The target is a PAS sensor signal transduction histidine kinase from Methanocella.

Target sequence: MVIMQVQQGQKPADEFGKCIEFLLEAVEGSYQPFIIADAAGIIKGCNGAFARLVGYAKEELVSKRVEDLTPPEWRRQESGIIAGQVRSGMPAIYRKEYVRKDGTRVPVEVFDRVAFDKDGRPMYFYAFITDLSEKR

Starting binder: MSEEVKELLERAKSRLADVFDRFHDSPELRALADDVIQFMMDLVRRDPEGGERIIREFDRQLDRFLQ

All structures and binding outcomes described here were computed rather than measured.

## Candidate 1

The starting binder, which had no reliably predicted position on the target, received Leu29 to Gln, Met40 to Leu, Arg46 to His and Asp59 to Ile. The candidate ranked far higher, and all four mutations were kept. On binder helix 2, Leu40 now met target Leu23, and His46 lay against target Gln32, Phe111 and Phe128. Gln29 and Ile59 made no consistent contact. Histidine's ring may suit that aromatic patch, but no mutation was tested alone.

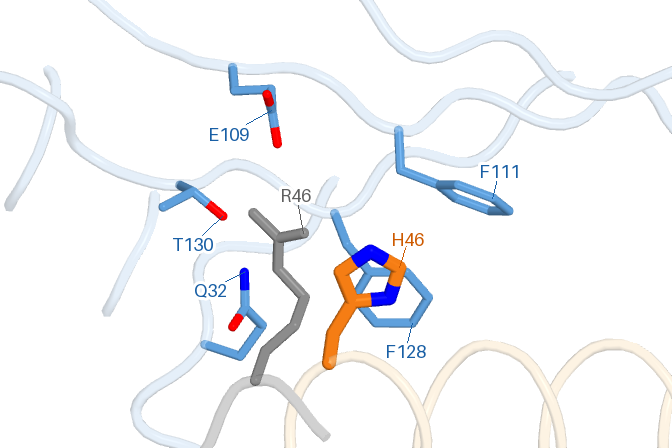
Arg46 (gray) to His (orange), with target Gln32, Phe111, Phe128 and neighbors in blue. Only one of the repeated predictions is pictured each time, with dashes for its possible hydrogen bonds; the text goes by what most predictions agree on, which may be fewer bonds.

## Candidate 2

His24 to Asn changed a loop residue hydrogen-bonded to target Asp14, and Phe58 to Val shortened a helix 3 residue touching target Cys19 and Leu23. The pair was predicted to be tolerated but was not kept. The binder shifted, bringing Val58 to target Phe22 and losing the hydrogen bond and contacts from its Leu16, Glu57 and Leu62. Those interactions appeared replaceable.

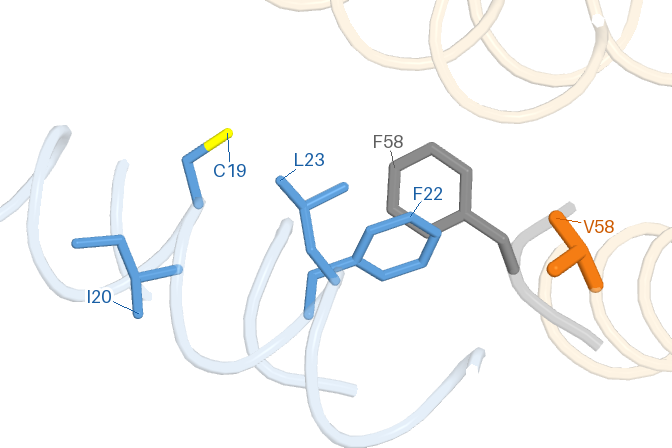
Phe58 to Val, with target Cys19, Phe22 and Leu23.

## Candidate 3

The mutations were Leu16 to Phe, Asp35 to Ala, Asp42 to Leu and Gln61 to Met. Leu16, Asp35 and Gln61 had touched target Phe16, Met1 and Phe22, respectively. Asp42, on helix 2, had sat among aromatic rings, forming a salt bridge with target Arg113 and a hydrogen bond to target Tyr126. This candidate ranked far lower and yielded no dependable complex. Leucine can make neither polar bond, a plausible cause, though the other mutations may have contributed.

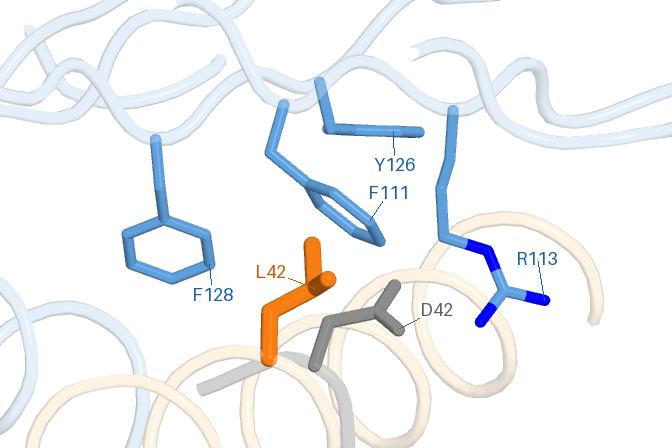
Asp42 to Leu, with target Phe111, Arg113, Tyr126 and Phe128.

## Candidate 4

His24 to Lys again replaced the loop's partner for target Asp14. Predicted affinity was essentially unchanged, and histidine stayed. The hydrogen bond disappeared, as did contacts with target Phe16 and Cys19, while binder Phe39 gained target Leu23. As in candidate 2, that bond seemed dispensable.

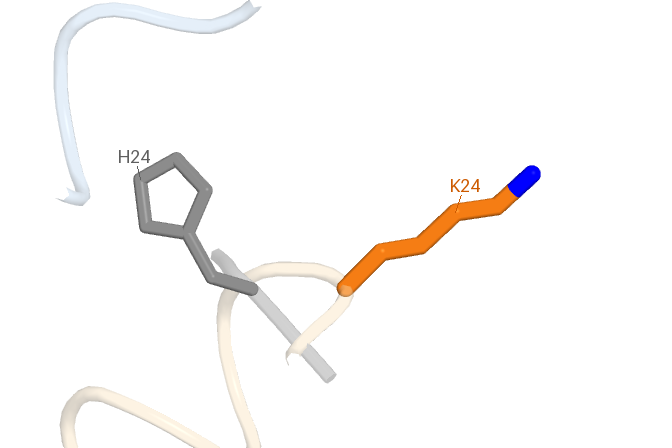
His24 to Lys, with the old binder overlaid on the new pose.

## Candidate 5

Leu40 to Ser, Leu43 to Arg and Glu57 to Ile altered residues touching target Leu23, Phe128 and Phe22, respectively, while Arg64 to Tyr altered one without a regular partner. The set was predicted to be severely damaging, and the binder could no longer be placed reliably. Replacing two helix 2 leucines with polar side chains probably spoiled its hydrophobic face, although neither change was isolated.

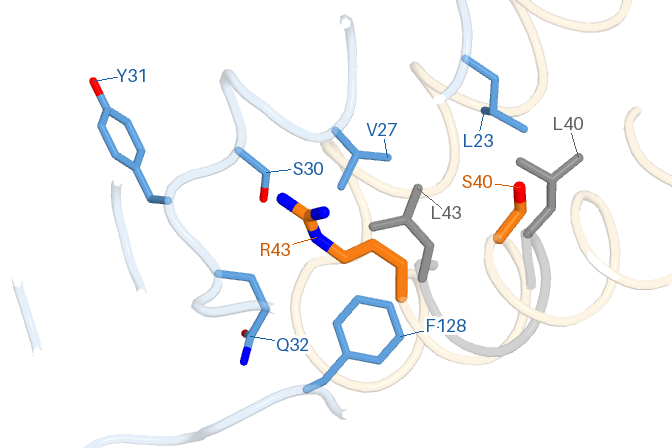
Leu43 to Arg and Leu40 to Ser, overlaid on the earlier pose, with target Leu23, Val27 and Phe128.

## Candidate 6

On helix 3, Glu57 to Lys changed a contact with target Phe22, and Phe58 to Tyr changed contacts with target Cys19 and Leu23. The candidate was predicted to bind better and became the best design so far. In a shifted pose, Tyr58 and binder Val36 met target Phe22, and binder Leu32 moved from target Phe16 to Glu15 and Cys19. Lys57 had no consistent partner. The gain may reflect this repacking, and belongs to the pair jointly.

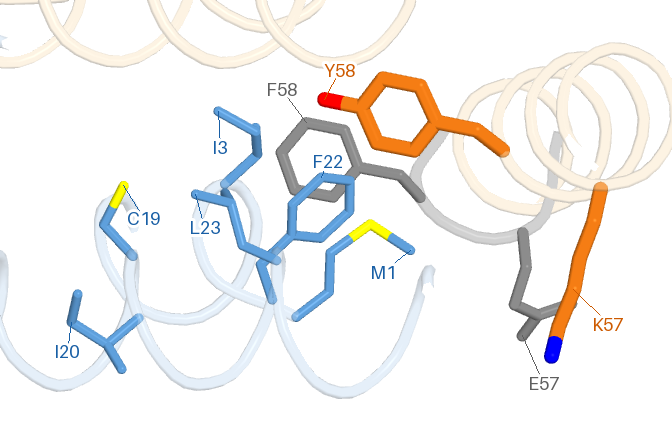
Phe58 to Tyr and Glu57 to Lys, with target Cys19, Phe22 and Leu23.

## Candidate 7

Phe65 to His, near the end of helix 3, replaced a ring that grazed target Gln7. It was predicted to be tolerated but was not adopted. His65 only brushed target Gln5, suggesting a peripheral position.

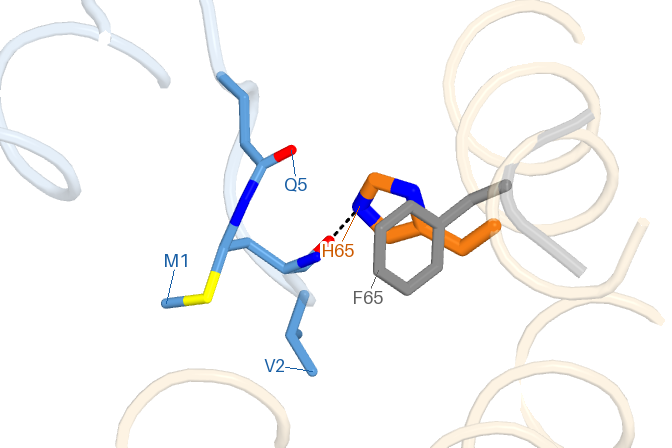
Phe65 to His, overlaid in the new pose, with target Met1, Val2 and Gln5.

## Candidate 8

This candidate combined Phe23 to Trp, Leu43 to Ser, Asp47 to Ser and Phe65 to Leu. Phe23 and, faintly, Phe65 had touched target Gln7; Leu43 had rested on target Phe128, and Asp47 had hydrogen-bonded to target Ser30. Predicted affinity decreased sharply. Trp23 and Leu65 made no lasting contact, Ser43 still reached target Phe128, and Ser47 met target Gln32 instead. The binder shifted, and helix 2 gained contacts with target Arg113 and Thr130 but lost others with Phe22, Ala26 and Phe111. Less hydrophobic bulk at 43 and the missing bond at 47 are possible causes.

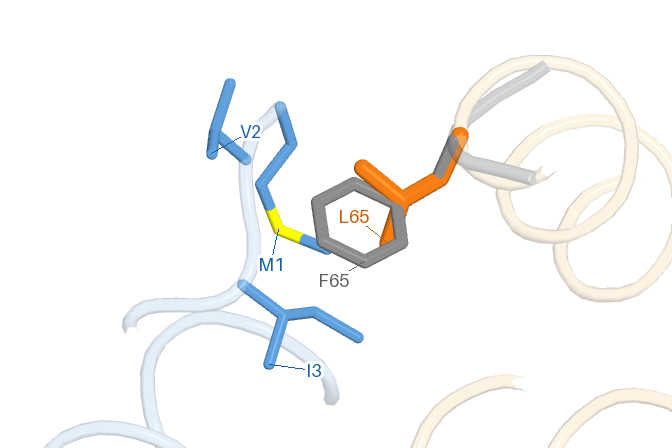
Phe65 to Leu, overlaid in the new pose, with target Met1, Val2 and Ile3.

## Candidate 9

Gln38 to Ser shortened a helix 2 residue lying against target Arg113. The ranking hardly moved, and glutamine stayed. Serine kept the contact, so length seemed unimportant here.

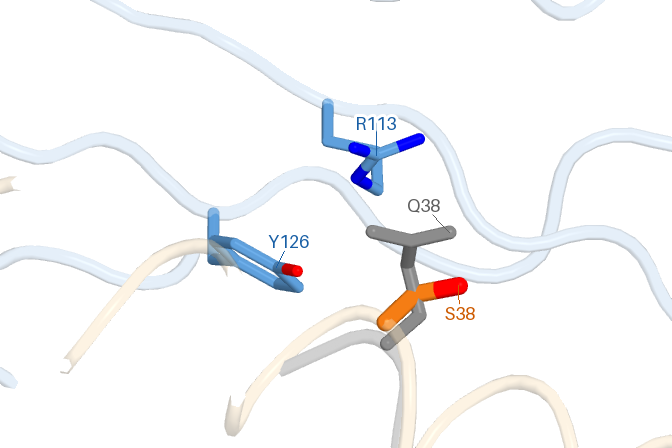
Gln38 to Ser, with target Arg113 and Tyr126.

## Candidate 10

Phe23 to Lys, Leu32 to Ala, Phe39 to Tyr and Tyr58 to Arg came together. Phe23 had touched target Gln7, Leu32 target Glu15 and Cys19, and Tyr58 target Phe22. Phe39, on helix 2, had filled a pocket of target Phe22, Leu23, Ala26, Val27, Phe34, Tyr126 and Phe128. The mutations were predicted to destabilize the complex greatly, leaving no trustworthy pose. Burying a hydroxyl in that pocket could be costly, as could losing hydrophobic packing at the other sites.

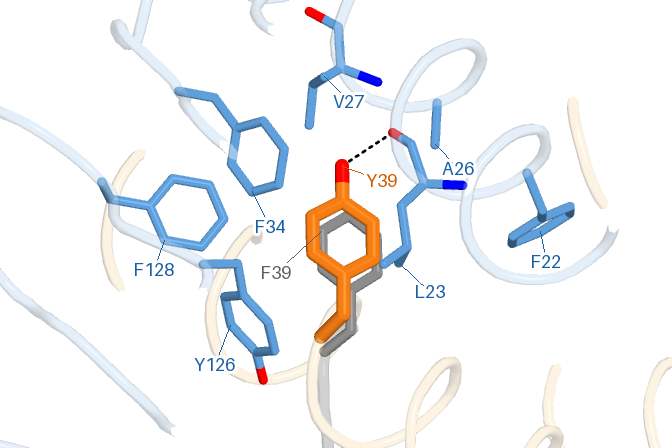
Phe39 to Tyr, with target Phe22, Leu23, Val27, Phe34, Tyr126 and Phe128.

## Candidate 11

The mutations were Val19 to Thr, Leu32 to Met, Leu43 to Val and Tyr58 to Phe. Val19 had no regular partner, whereas Leu32 touched target Glu15 and Cys19, Leu43 target Phe128, and Tyr58 target Phe22. The candidate ranked lower. Thr19 grazed target Glu15, Met32 moved to target Phe16, Val43 kept its partner, and Phe58 added target Leu23. As the binder shifted, its Val36 left target Phe22 and its Phe39 left target Ala26. Partly undoing the arrangement of candidate 6 may explain the decline.

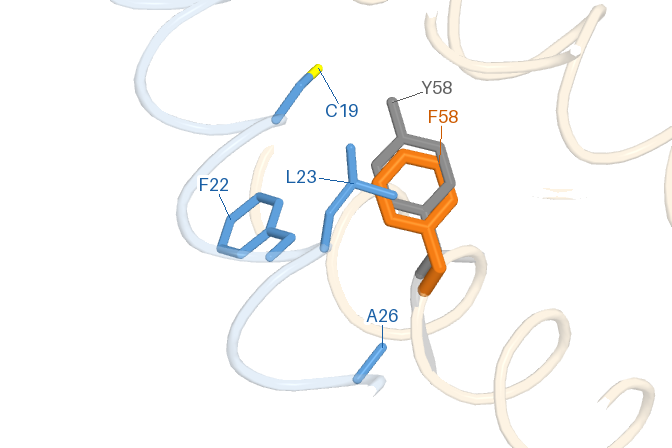
Tyr58 to Phe, overlaid in the new pose, with target Cys19, Phe22, Leu23 and Ala26.

## Candidate 12

Gln38 to Met revisited the neighbor of target Arg113. It was predicted to be neutral and was not kept. Methionine held that contact, while binder Phe20 and Leu62 reached target Ile3 and Met4 without evident benefit. Polarity at 38 seemed to matter as little as length.

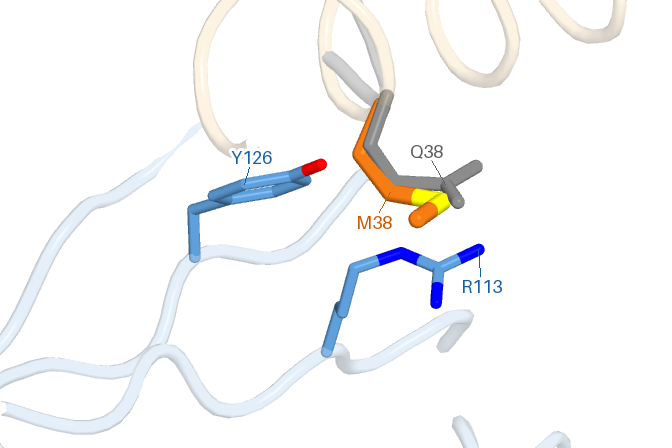
Gln38 to Met, with target Arg113 and Tyr126.

## Candidate 13

Val19 to Gln changed a helix 1 residue outside the interface, and His46 to Ser removed the ring against target Gln32, Phe111 and Phe128. The candidate was predicted to bind far worse. Gln19 remained unengaged, and Ser46 lost target Phe111, which binder Arg45 picked up. The missing ring is the likelier cause, though an effect of Gln19 on the binder's fold cannot be excluded.

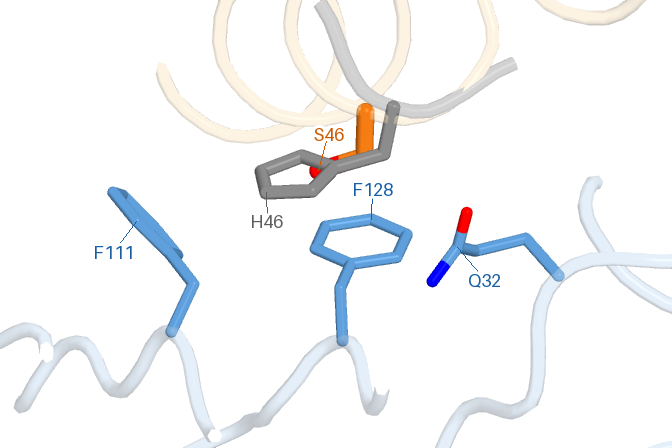
His46 to Ser, with target Gln32, Phe111 and Phe128.

## Candidate 14

On helix 3, Ile54 to Leu altered a contact with target Ala26, and Gln61 to Glu a faint one with target Met1. Predicted affinity decreased. Both residues kept their partners, Glu61 more fully, while binder Leu32 lost target Glu15. These small differences do not clearly explain the result.

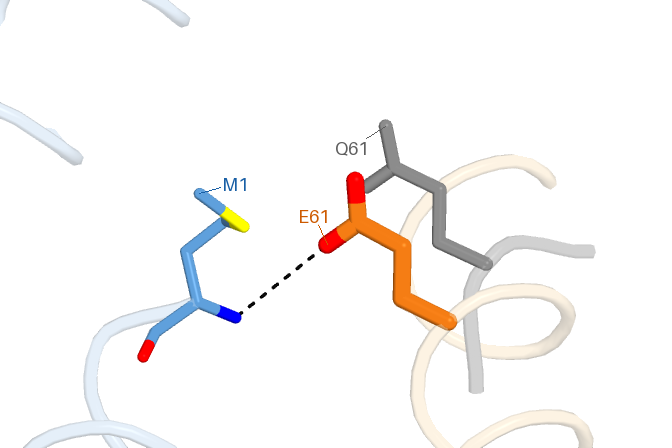
Gln61 to Glu, with target Met1.

## Candidate 15

Phe39 to His changed only the residue in the target's hydrophobic pocket. It was predicted to be highly damaging, and no credible complex emerged. A smaller, more polar ring probably fills the pocket poorly and buries nitrogens without adequate hydrogen-bond partners.

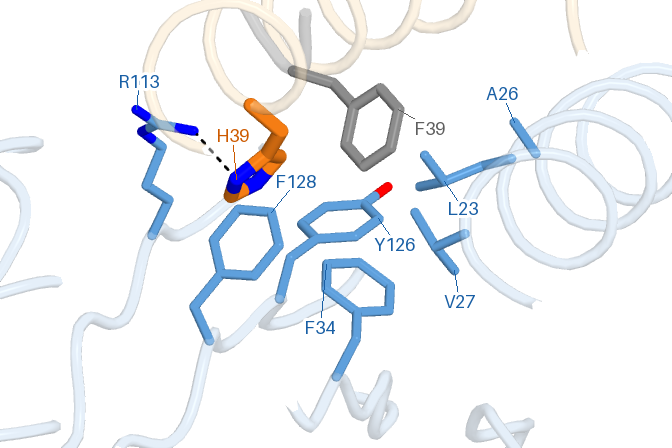
Phe39 to His, with target Leu23, Ala26, Val27, Phe34, Tyr126 and Phe128.

## Candidate 16

Val36 to Lys lengthened a helix 2 residue touching target Phe22. The mutation was predicted to be advantageous and was carried forward. Lys36 reached both target Cys19 and Phe22; binder Pro27 and Ala31 gained target Lys118, and binder Leu32 gained target Met123. Lysine formed no salt bridge, so its long hydrocarbon stem and closer seating of the helix's start may account for the gain.

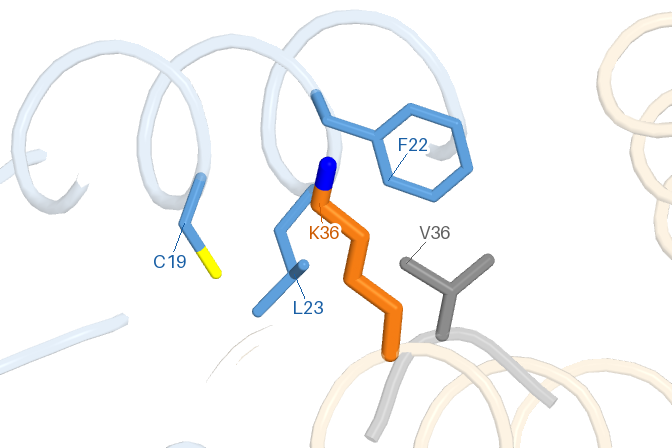
Val36 to Lys, with target Cys19, Phe22 and Leu23.

## Candidate 17

Glu28 to Gln removed a charge early in helix 2, beside target Lys118. The candidate ranked about level and was not kept. Gln28 retained the contact and hydrogen-bonded to that lysine's backbone, perhaps offsetting any lost attraction.

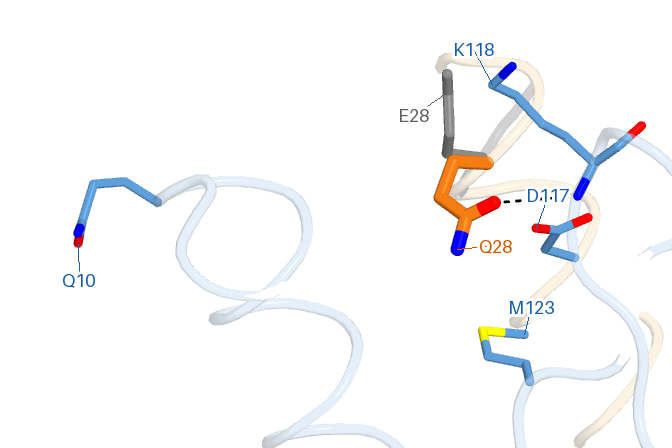
Glu28 to Gln, with target Asp117, Lys118 and Met123.

## What the predictions favor

The best design overall was candidate 16, which ranked far higher than the start. It carried Leu29 to Gln, Val36 to Lys, Met40 to Leu, Arg46 to His, Glu57 to Lys, Phe58 to Tyr and Asp59 to Ile.

Final binder: MSEEVKELLERAKSRLADVFDRFHDSPEQRALADDKIQFLMDLVRHDPEGGERIIRKYIRQLDRFLQ

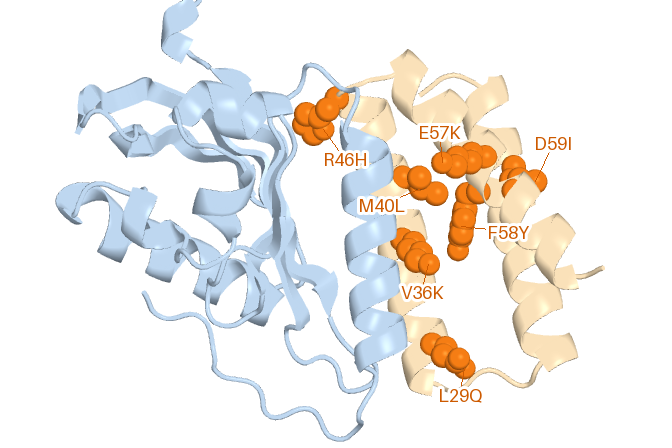
The final complex, with the target pale blue, the binder pale orange and mutated side chains as orange spheres.

The predictions favor an interface carried by binder helix 2. Single mutations best support phenylalanine at 39, in the hydrophobic pocket between the target's helix and strands, and lysine over valine at 36, across target Cys19 and Phe22. Combined mutations suggest keeping Asp42 for target Arg113 and Tyr126, the His46 ring for target Phe111 and Phe128, leucines at 32, 40 and 43, and Asp47 for target Ser30. On helix 3, they favor Ile54 against target Ala26 and Tyr58 against target Phe22, alongside Lys57, which formed a salt bridge with target Glu25 in the final model.

Binder positions 24, 28, 38 and 65 accepted the substitutions tried without predicted gain. The changes to avoid are added polarity at 39 and, less certainly, polar residues at 40 or 43, loss of the carboxylate at 42 and a small side chain at 46.